# Mutating a minibinder against Tremblaya princeps acyl carrier protein

Target, acyl carrier protein from Tremblaya princeps: MDRLESRIMRILDDRIGARGGIGYEDALVRHGIDSVDIMESLVDIECAFDIEFDDGMLTEDLSIRDVVDATRRLVHVAMEPKVHP

Starting binder: MSEEEREEKQRRIRELFRGIMILGRRVLRAIKRGIKNPEQLRRLIAQIYELLDELEAVLDEIGASEAAREEVRKWRRVVRELEEGYRELMRQ

Folding the sequences together gives this model.
């Protein structure tokens, strides 16, 4: 588990207490979290990494893998050198 | 109530919860990062209340579970907290 993934797992664990029991591929709803918990968790991650998730990501089958993958992509985009005209 | 009608209402319930999550996330993010457009934020909060009112109405129509009703009550508490946070920031 790399540093980005570990940080995301800590944020999720702090909010929903699912450390060690979270199925990486499972929908977050399987871990007994509701739509409020999902919303607040995503905002915590957005703030921690200074990113904004796309609204289309908010599906009923949203998994930890989806969150990690989206975070990784957005952090990578934010770190790319800009080629200014 | 027909099976088709029940399925349509269940789809609407999922759409309403999703819409509330989208708007709630935008409001909470704006509060945490500093409010740049207070009137827009007030409108988003009002929209969340409207969606919650519709959601409760649809849940009543289908005789929804206590779990779904408790989730709506939790959202109303959260939105009240967001609104209070907004008002506190506007006083500063």
């Amino acid at each position: 588990m790399d540093r980005l993934e570990s940080r995301i797992m800590r944020i999720l664990d702090d909010r929903i207490g699912a450390r060690g029991g979270i199925g990486y591929e499972d929908a977050l709803v399987r871990h007994g979290i509701d739509s409020v918990d999902i919303m607040e968790s995503l905002v915590d991650i957005e703030c921690a990494f200074d990113i904004e998730f796309d609204d289309g990501m908010l599906t009923e089958d949203l998994s930890i893998r989806d969150v990690v993958d989206a975070t990784r992509r957005l952090v990578h985009v934010a770190m790319e050198p800009k080629v200014h005209p | 109530m027909s099976e088709e009608e029940r399925e349509e209402k269940q789809r609407r319930i999922r759409e309403l919860f999703r819409g509330i999550m989208i708007l709630g996330r935008r409001v909470l993010r704006a509060i945490k990062r500093g409010i740049k457009n207070p009137e827009q934020l007030r409108r988003l909060i009002a929209q969340i209340y409207e969606l919650l009112d519709e959601l409760e109405a649809v849940l009543d129509e289908i005789g929804a579970s206590e779990a779904a009703r408790e989730e709506v009550r939790k959202w109303r508490r959260v939105v009240r907290e967001l609104e209070e946070g907004y008002r506190e920031l506007m006083r500063q």

All structures and outcomes here were predicted computationally, and none was checked by experiment.

## Helix 1 and the target's acidic surface

The binder mutations Met21→Ser/Lys32→Val were predicted to be neutral for binding relative to the reference, meaning the best design so far, here the starting binder. Serine gave up methionine's packing against target Ser35, Ile38 and Met39. Valine still touched target Cys47 but lost lysine's salt bridge to Asp44. Neither mutation was kept.

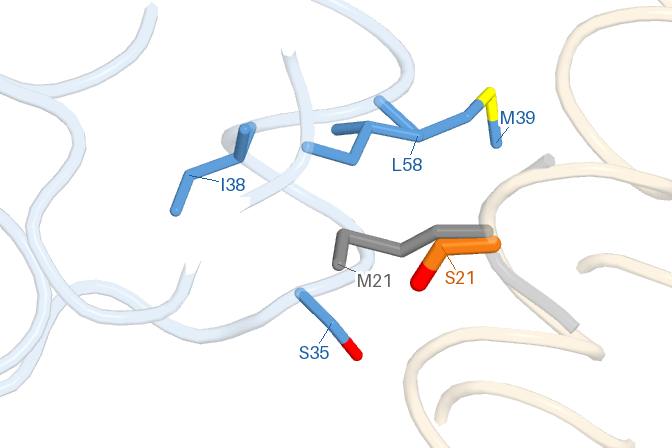
Met21→Ser near target Ser35, Ile38 and Met39, with the old side chain gray, the new one orange and target residues blue. The close-ups each come from a single predicted structure, whose polar contacts are dashed; the text follows the consensus of the predictions, so the two can differ.

The expected effect of Arg29→Gln/Arg33→Met on affinity was negligible, and the reference stayed. Both arginines had paired with target Glu52. Glutamine hydrogen-bonded to target Glu46 and lay against Val43, while methionine found no lasting partner. Salt bridges may add little when water competes for their charges.

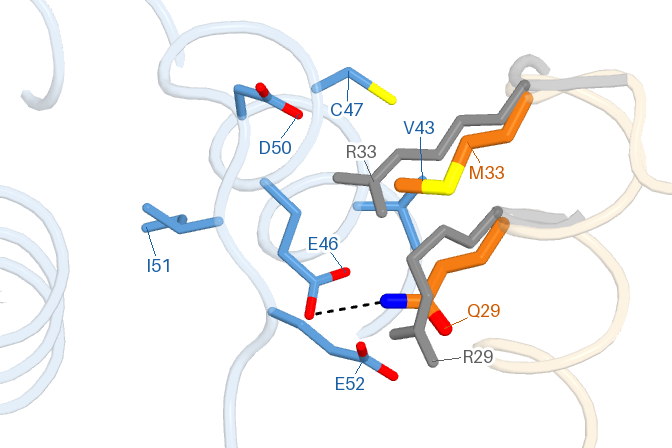
Arg29→Gln/Arg33→Met near target Val43, Glu46 and Glu52.

## Both helices around target Ser35 and Met39

With Glu71→Leu/Trp75→Phe, in helix 3, binding was expected to fall far below the reference. Both original side chains had hydrogen-bonded to target Ser35, which neither replacement could do, and the smaller ring no longer reached Met39. Leaving that serine without polar partners probably contributed.

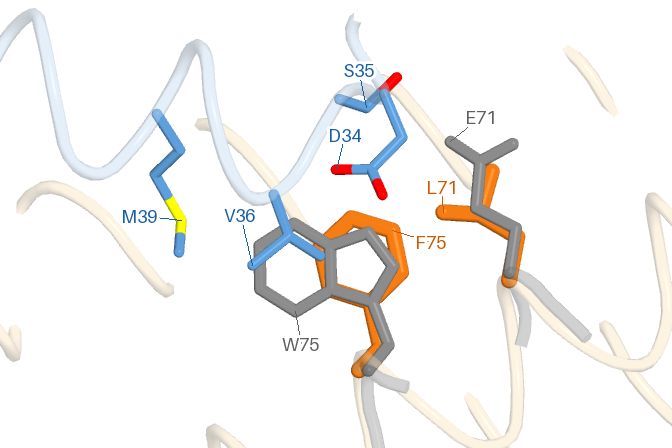
Glu71→Leu/Trp75→Phe near target Asp34, Ser35, Val36 and Met39.

The Arg25→Leu/Ala68→Gln design was predicted to associate about as readily as the reference and was not retained. Leucine preserved packing with target Leu42 and Val43 but lost salt bridges to Glu46 and Asp55 and a hydrogen bond to the Phe53 backbone. Binder position 68 made no steady contact, so arginine's polar interactions appeared dispensable here.

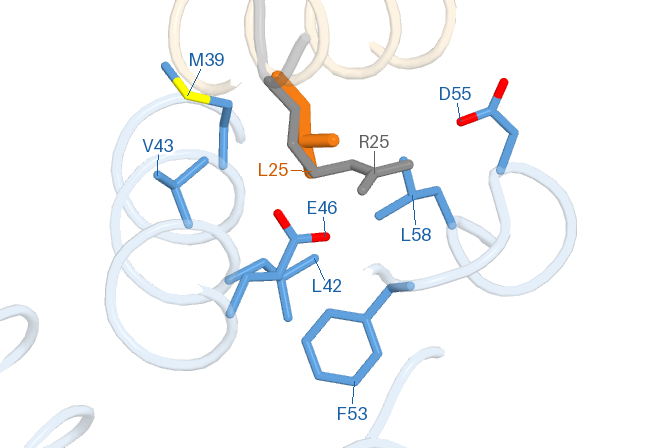
Arg25→Leu near target Leu42, Val43, Glu46 and Asp55.

According to the model, Met21→Ala/Arg76→Leu probably raised affinity, and it became the reference. Alanine only grazed the target, while binder Arg25 gained contact with target Met39, perhaps using the vacated room. Binder position 76 had no steady target contact, but could have mattered through the fold.

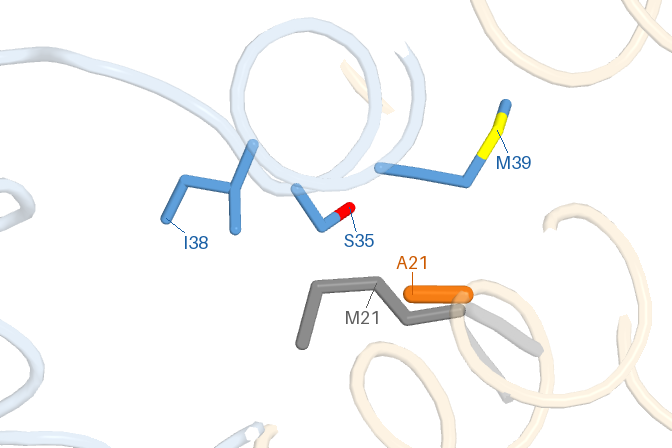
Met21→Ala near target Ser35, Ile38 and Met39.

Gly24→Ile/Trp75→Leu was predicted to hurt binding severely. Isoleucine reached target Met39, but leucine touched only Val36, losing tryptophan's hydrogen bond to Ser35 and its wider packing. Binder Arg18 and Ile22 also left target Leu58. The missing indole ring, crowding at position 24, or both may have unsettled the fit.

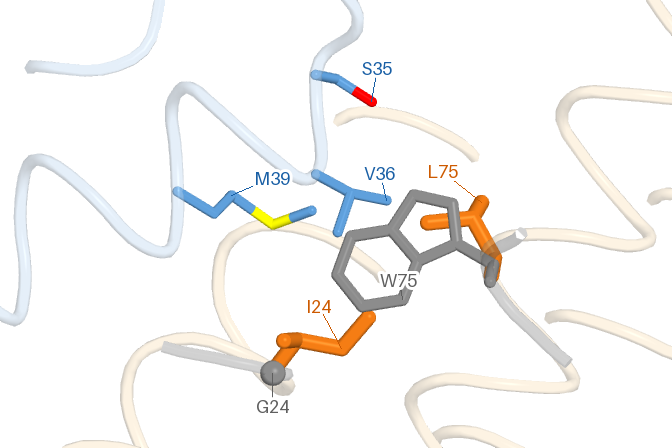
Gly24→Ile/Trp75→Leu near target Ser35, Val36 and Met39.

## The charged rim and the neighborhood of target Val43

The computed effect of Arg33→Leu/Lys74→Tyr on affinity was detrimental. Leucine exchanged salt bridges to target Asp50 and Glu52 for contact with Cys47. Tyrosine hydrogen-bonded to target Asp37, whereas lysine had paired with both Asp34 and Asp37. Removing two positive charges plausibly worsened the match to this acidic surface.

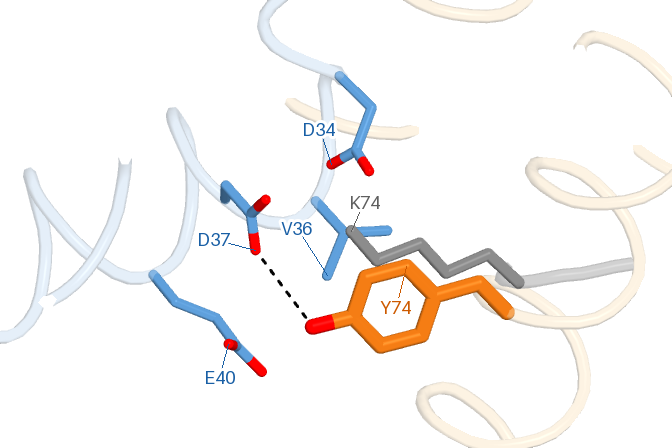
Lys74→Tyr near target Asp34, Val36 and Asp37.

With Arg18→Val/Leu28→Glu, binding was expected to decrease. Valine lost arginine's packing and backbone hydrogen bond with target Leu58. Glutamate gave up leucine's contact with target Met39 and placed a negative charge beside Glu40, where repulsion was likely.

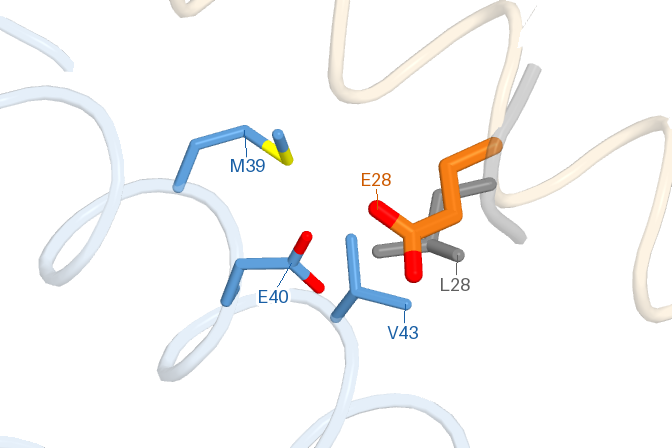
Leu28→Glu near target Met39, Glu40 and Val43.

The Arg14→Ala/Leu28→Phe design was predicted to associate far less readily than the reference. Alanine removed the salt bridge to target Glu60, while phenylalanine kept leucine's partners and added target Val36. Either the bridge mattered or the bulky ring fitted poorly, and possibly both.

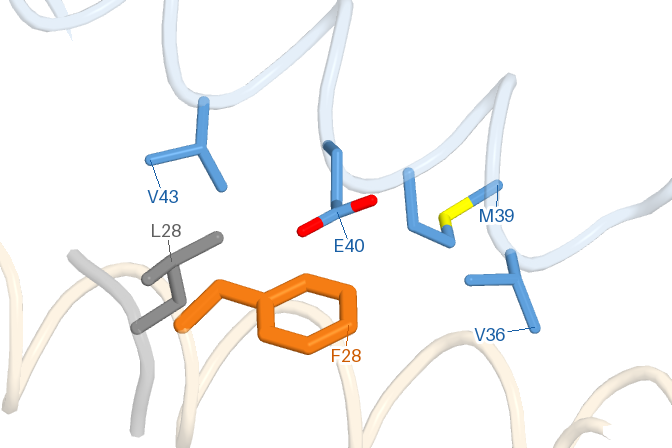
Leu28→Phe near target Val36, Met39, Glu40 and Val43.

In the model, Arg14→Tyr/Arg25→Leu probably lowered affinity sharply. Tyrosine lost the bridge to target Glu60, and leucine retained only target Val43. Since Arg25→Leu had been tolerated earlier, suspicion fell on position 14, although that earlier binder still carried Met21.

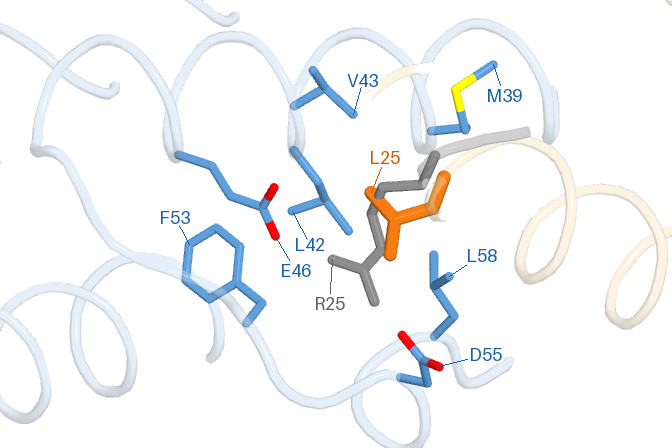
Arg25→Leu near target Met39, Val43, Glu46 and Asp55.

Arg25→Leu/Arg33→Thr was predicted to weaken binding greatly. Leucine nestled against target Met39, Leu42, Val43 and Leu58, but both arginines' salt bridges vanished, and binder Arg29 switched from target Glu52 to Asp55. Each arginine had been replaceable in the starting binder, so the combined loss, or the changed background, may have been responsible.

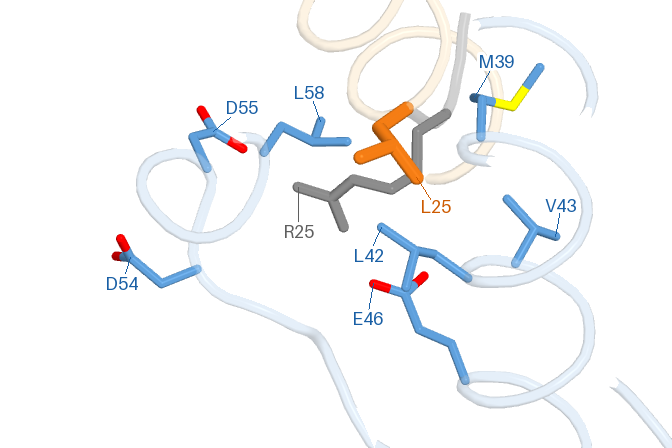
Arg25→Leu near target Met39, Leu42, Val43 and Leu58.

The modelled effect of Arg18→Glu/Lys32→Leu on affinity was unfavorable. Glutamate could not donate arginine's hydrogen bond to the target Leu58 backbone, and leucine lost the bridge to target Asp44. The binder also became more negative, which probably suited its acidic partner poorly.

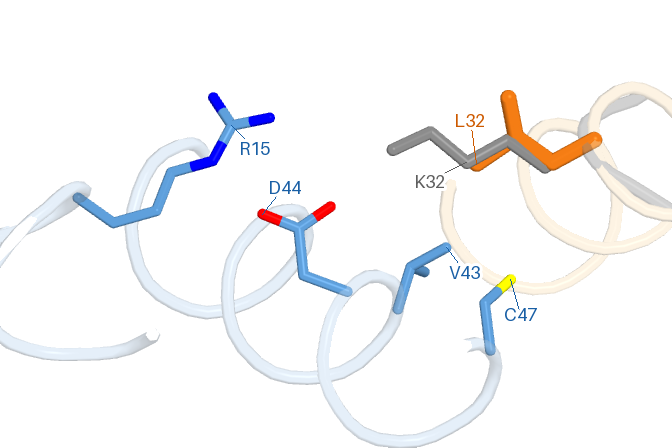
Lys32→Leu near target Arg15, Val43, Asp44 and Cys47.

With Ala21→Tyr/Leu28→Gln, binding was expected to drop steeply. Tyrosine contacted target Ser35, Ile38, Met39 and Leu58, but binder Arg18 and Ile22 lost their packing on that leucine, suggesting that the ring acted as a wedge. Glutamine meanwhile set a polar group near the target's hydrophobic Met39 and Val43.

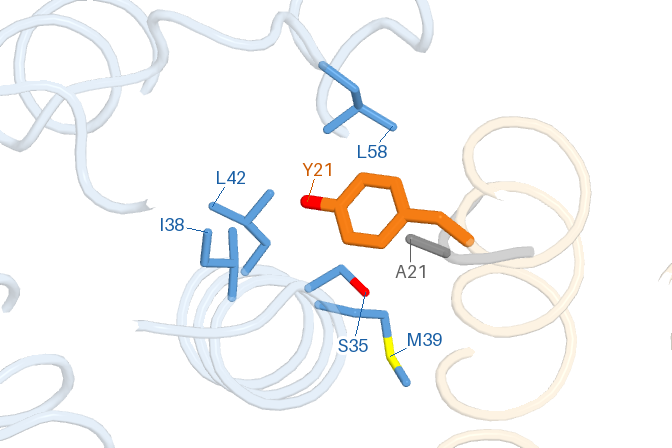
Ala21→Tyr near target Ser35, Ile38, Met39 and Leu58.

## Binder position 71 and the middle of helix 1

The Arg26→Phe/Glu71→Ile design was predicted to associate much less readily than the reference. Phenylalanine lost the salt bridge to target Asp55, and isoleucine lost the hydrogen bonds to target Ser35. That serine lay at the start of a helix, where exposed backbone amides typically welcome an acceptor such as glutamate.

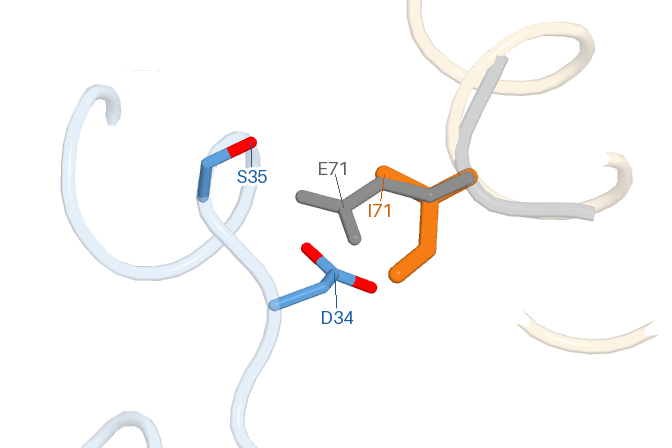
Glu71→Ile near target Asp34 and Ser35.

By the model's estimate, Phe17→Glu/Leu28→Ile probably cut affinity substantially. Phenylalanine had only brushed target Ser35, and glutamate made no steady contact. Isoleucine kept target Met39 but lost Glu40 and Val43. Its branching near the backbone, or the new charge at position 17, might have been costly, but the contacts alone hardly explained so large a drop.

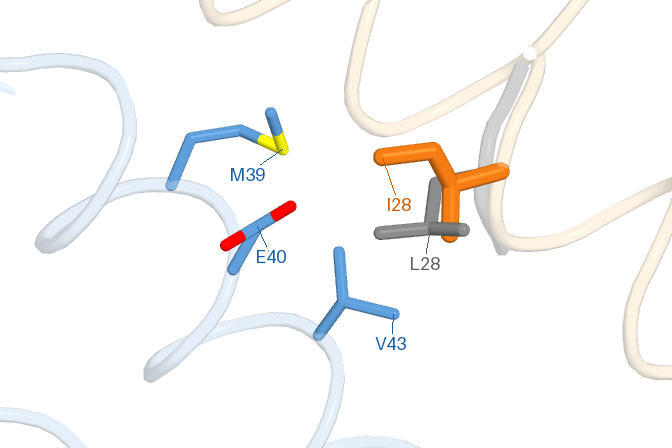
Leu28→Ile near target Met39, Glu40 and Val43.

Glu71→Gln/Lys74→Arg was predicted to hurt binding. Arginine reproduced lysine's bridges to target Asp34 and Asp37. Glutamine still hydrogen-bonded to target Ser35 but no longer to its backbone, suggesting that this bond was worth more than relief from repulsion near Asp34.

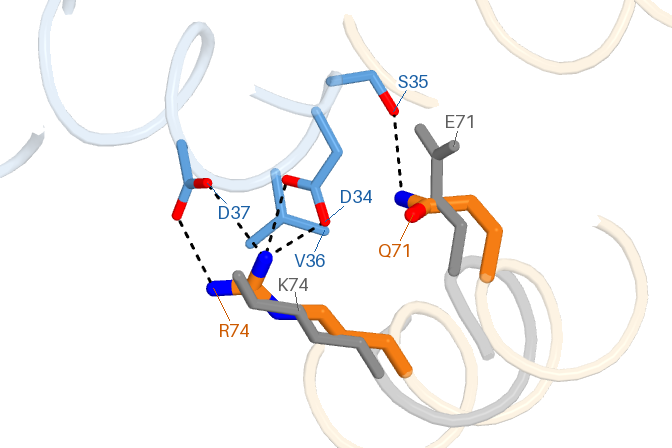
Glu71→Gln/Lys74→Arg near target Asp34, Ser35 and Asp37.

The computed effect of Arg25→Ala/Pro38→Gly on affinity was beneficial, and this design became the reference. Alanine kept only target Met39 from arginine's many partners, while binder Ala21 settled against target Leu58. A small side chain may have allowed a closer fit. Binder position 38, in helix 2, made no steady target contact, but its added flexibility could also have contributed.

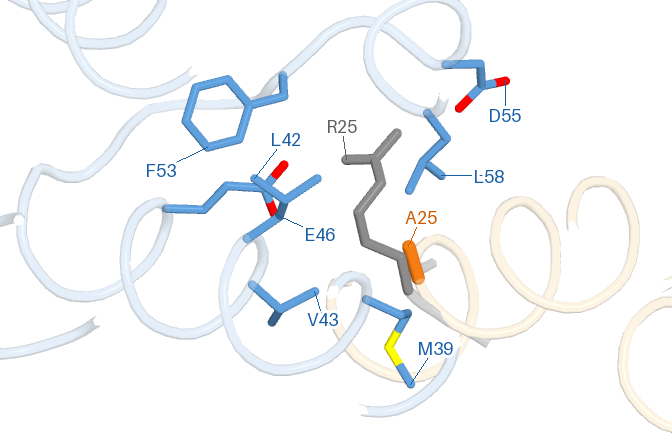
Arg25→Ala near target Met39, Glu46, Asp55 and Leu58.

With Phe17→His/Glu71→Asp, binding was expected to decline from the new reference. Histidine gained a hydrogen bond to target Ser35, but aspartate lost glutamate's bonds to it while staying near target Asp34. The shorter acid apparently kept the repulsion without the reach.

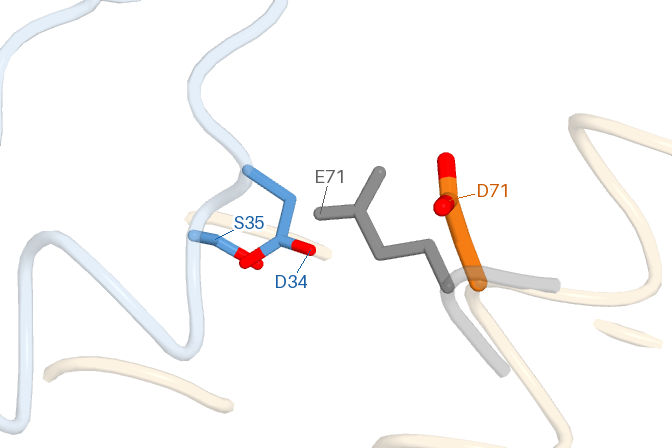
Glu71→Asp near target Asp34 and Ser35.

The Leu28→Asn/Glu71→Trp design was predicted to associate far less readily than the reference. It could not be placed reliably on the target, so its contacts were unknown. The mutations removed both the leucine that had covered target Met39 and Val43 and the glutamate that had held Ser35.

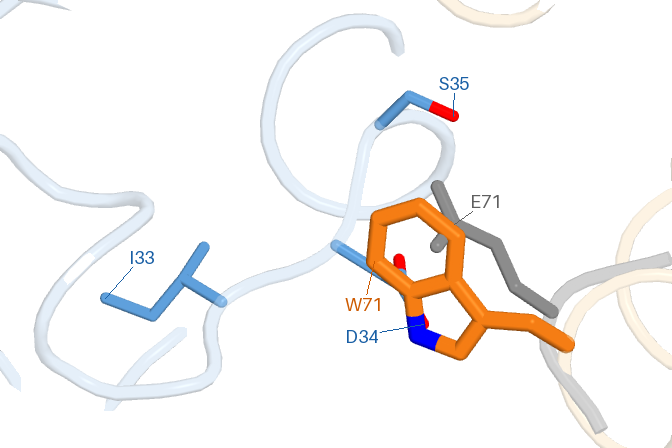
Glu71→Trp, overlaid on the earlier design's pose, near target Ile33, Asp34 and Ser35.

## The interface as a whole

The best design carried Met21→Ala/Arg25→Ala/Pro38→Gly/Arg76→Leu and was predicted to bind far better than the starting binder, with a confidently modelled interface.

Final binder: MSEEEREEKQRRIRELFRGIAILGARVLRAIKRGIKNGEQLRRLIAQIYELLDELEAVLDEIGASEAAREEVRKWLRVVRELEEGYRELMRQ

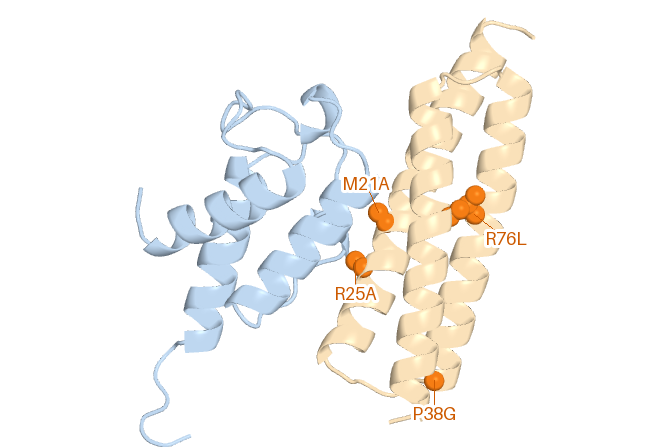
The final complex, with the target pale blue, the binder pale orange and side chains that differ from the start as orange spheres.

The predictions favored small residues at binder positions 21 and 25, facing target Leu58 and Met39, with the binder's Ile22, Leu28, Trp75 and Val78 supplying hydrophobic packing. Target Ser35 appeared best served by hydrogen bonds from binder Glu71 and Trp75. Around this center, the favored binder was positive: its Arg14, Arg26 and Lys74 paired with target acids, and its Arg18 held the target backbone. Binder Arg29, Lys32 and Arg33 were replaceable in the starting design, though later designs lacking Lys32 or Arg33 fared worse.

Because mutations came in pairs, these preferences remained inferences. Taken together, the predictions argued against a bulky ring at binder position 21, replacing Leu28, Glu71 or Trp75 even with similar residues, adding acids to the binding face of helix 1, and stripping several positive charges from the rim.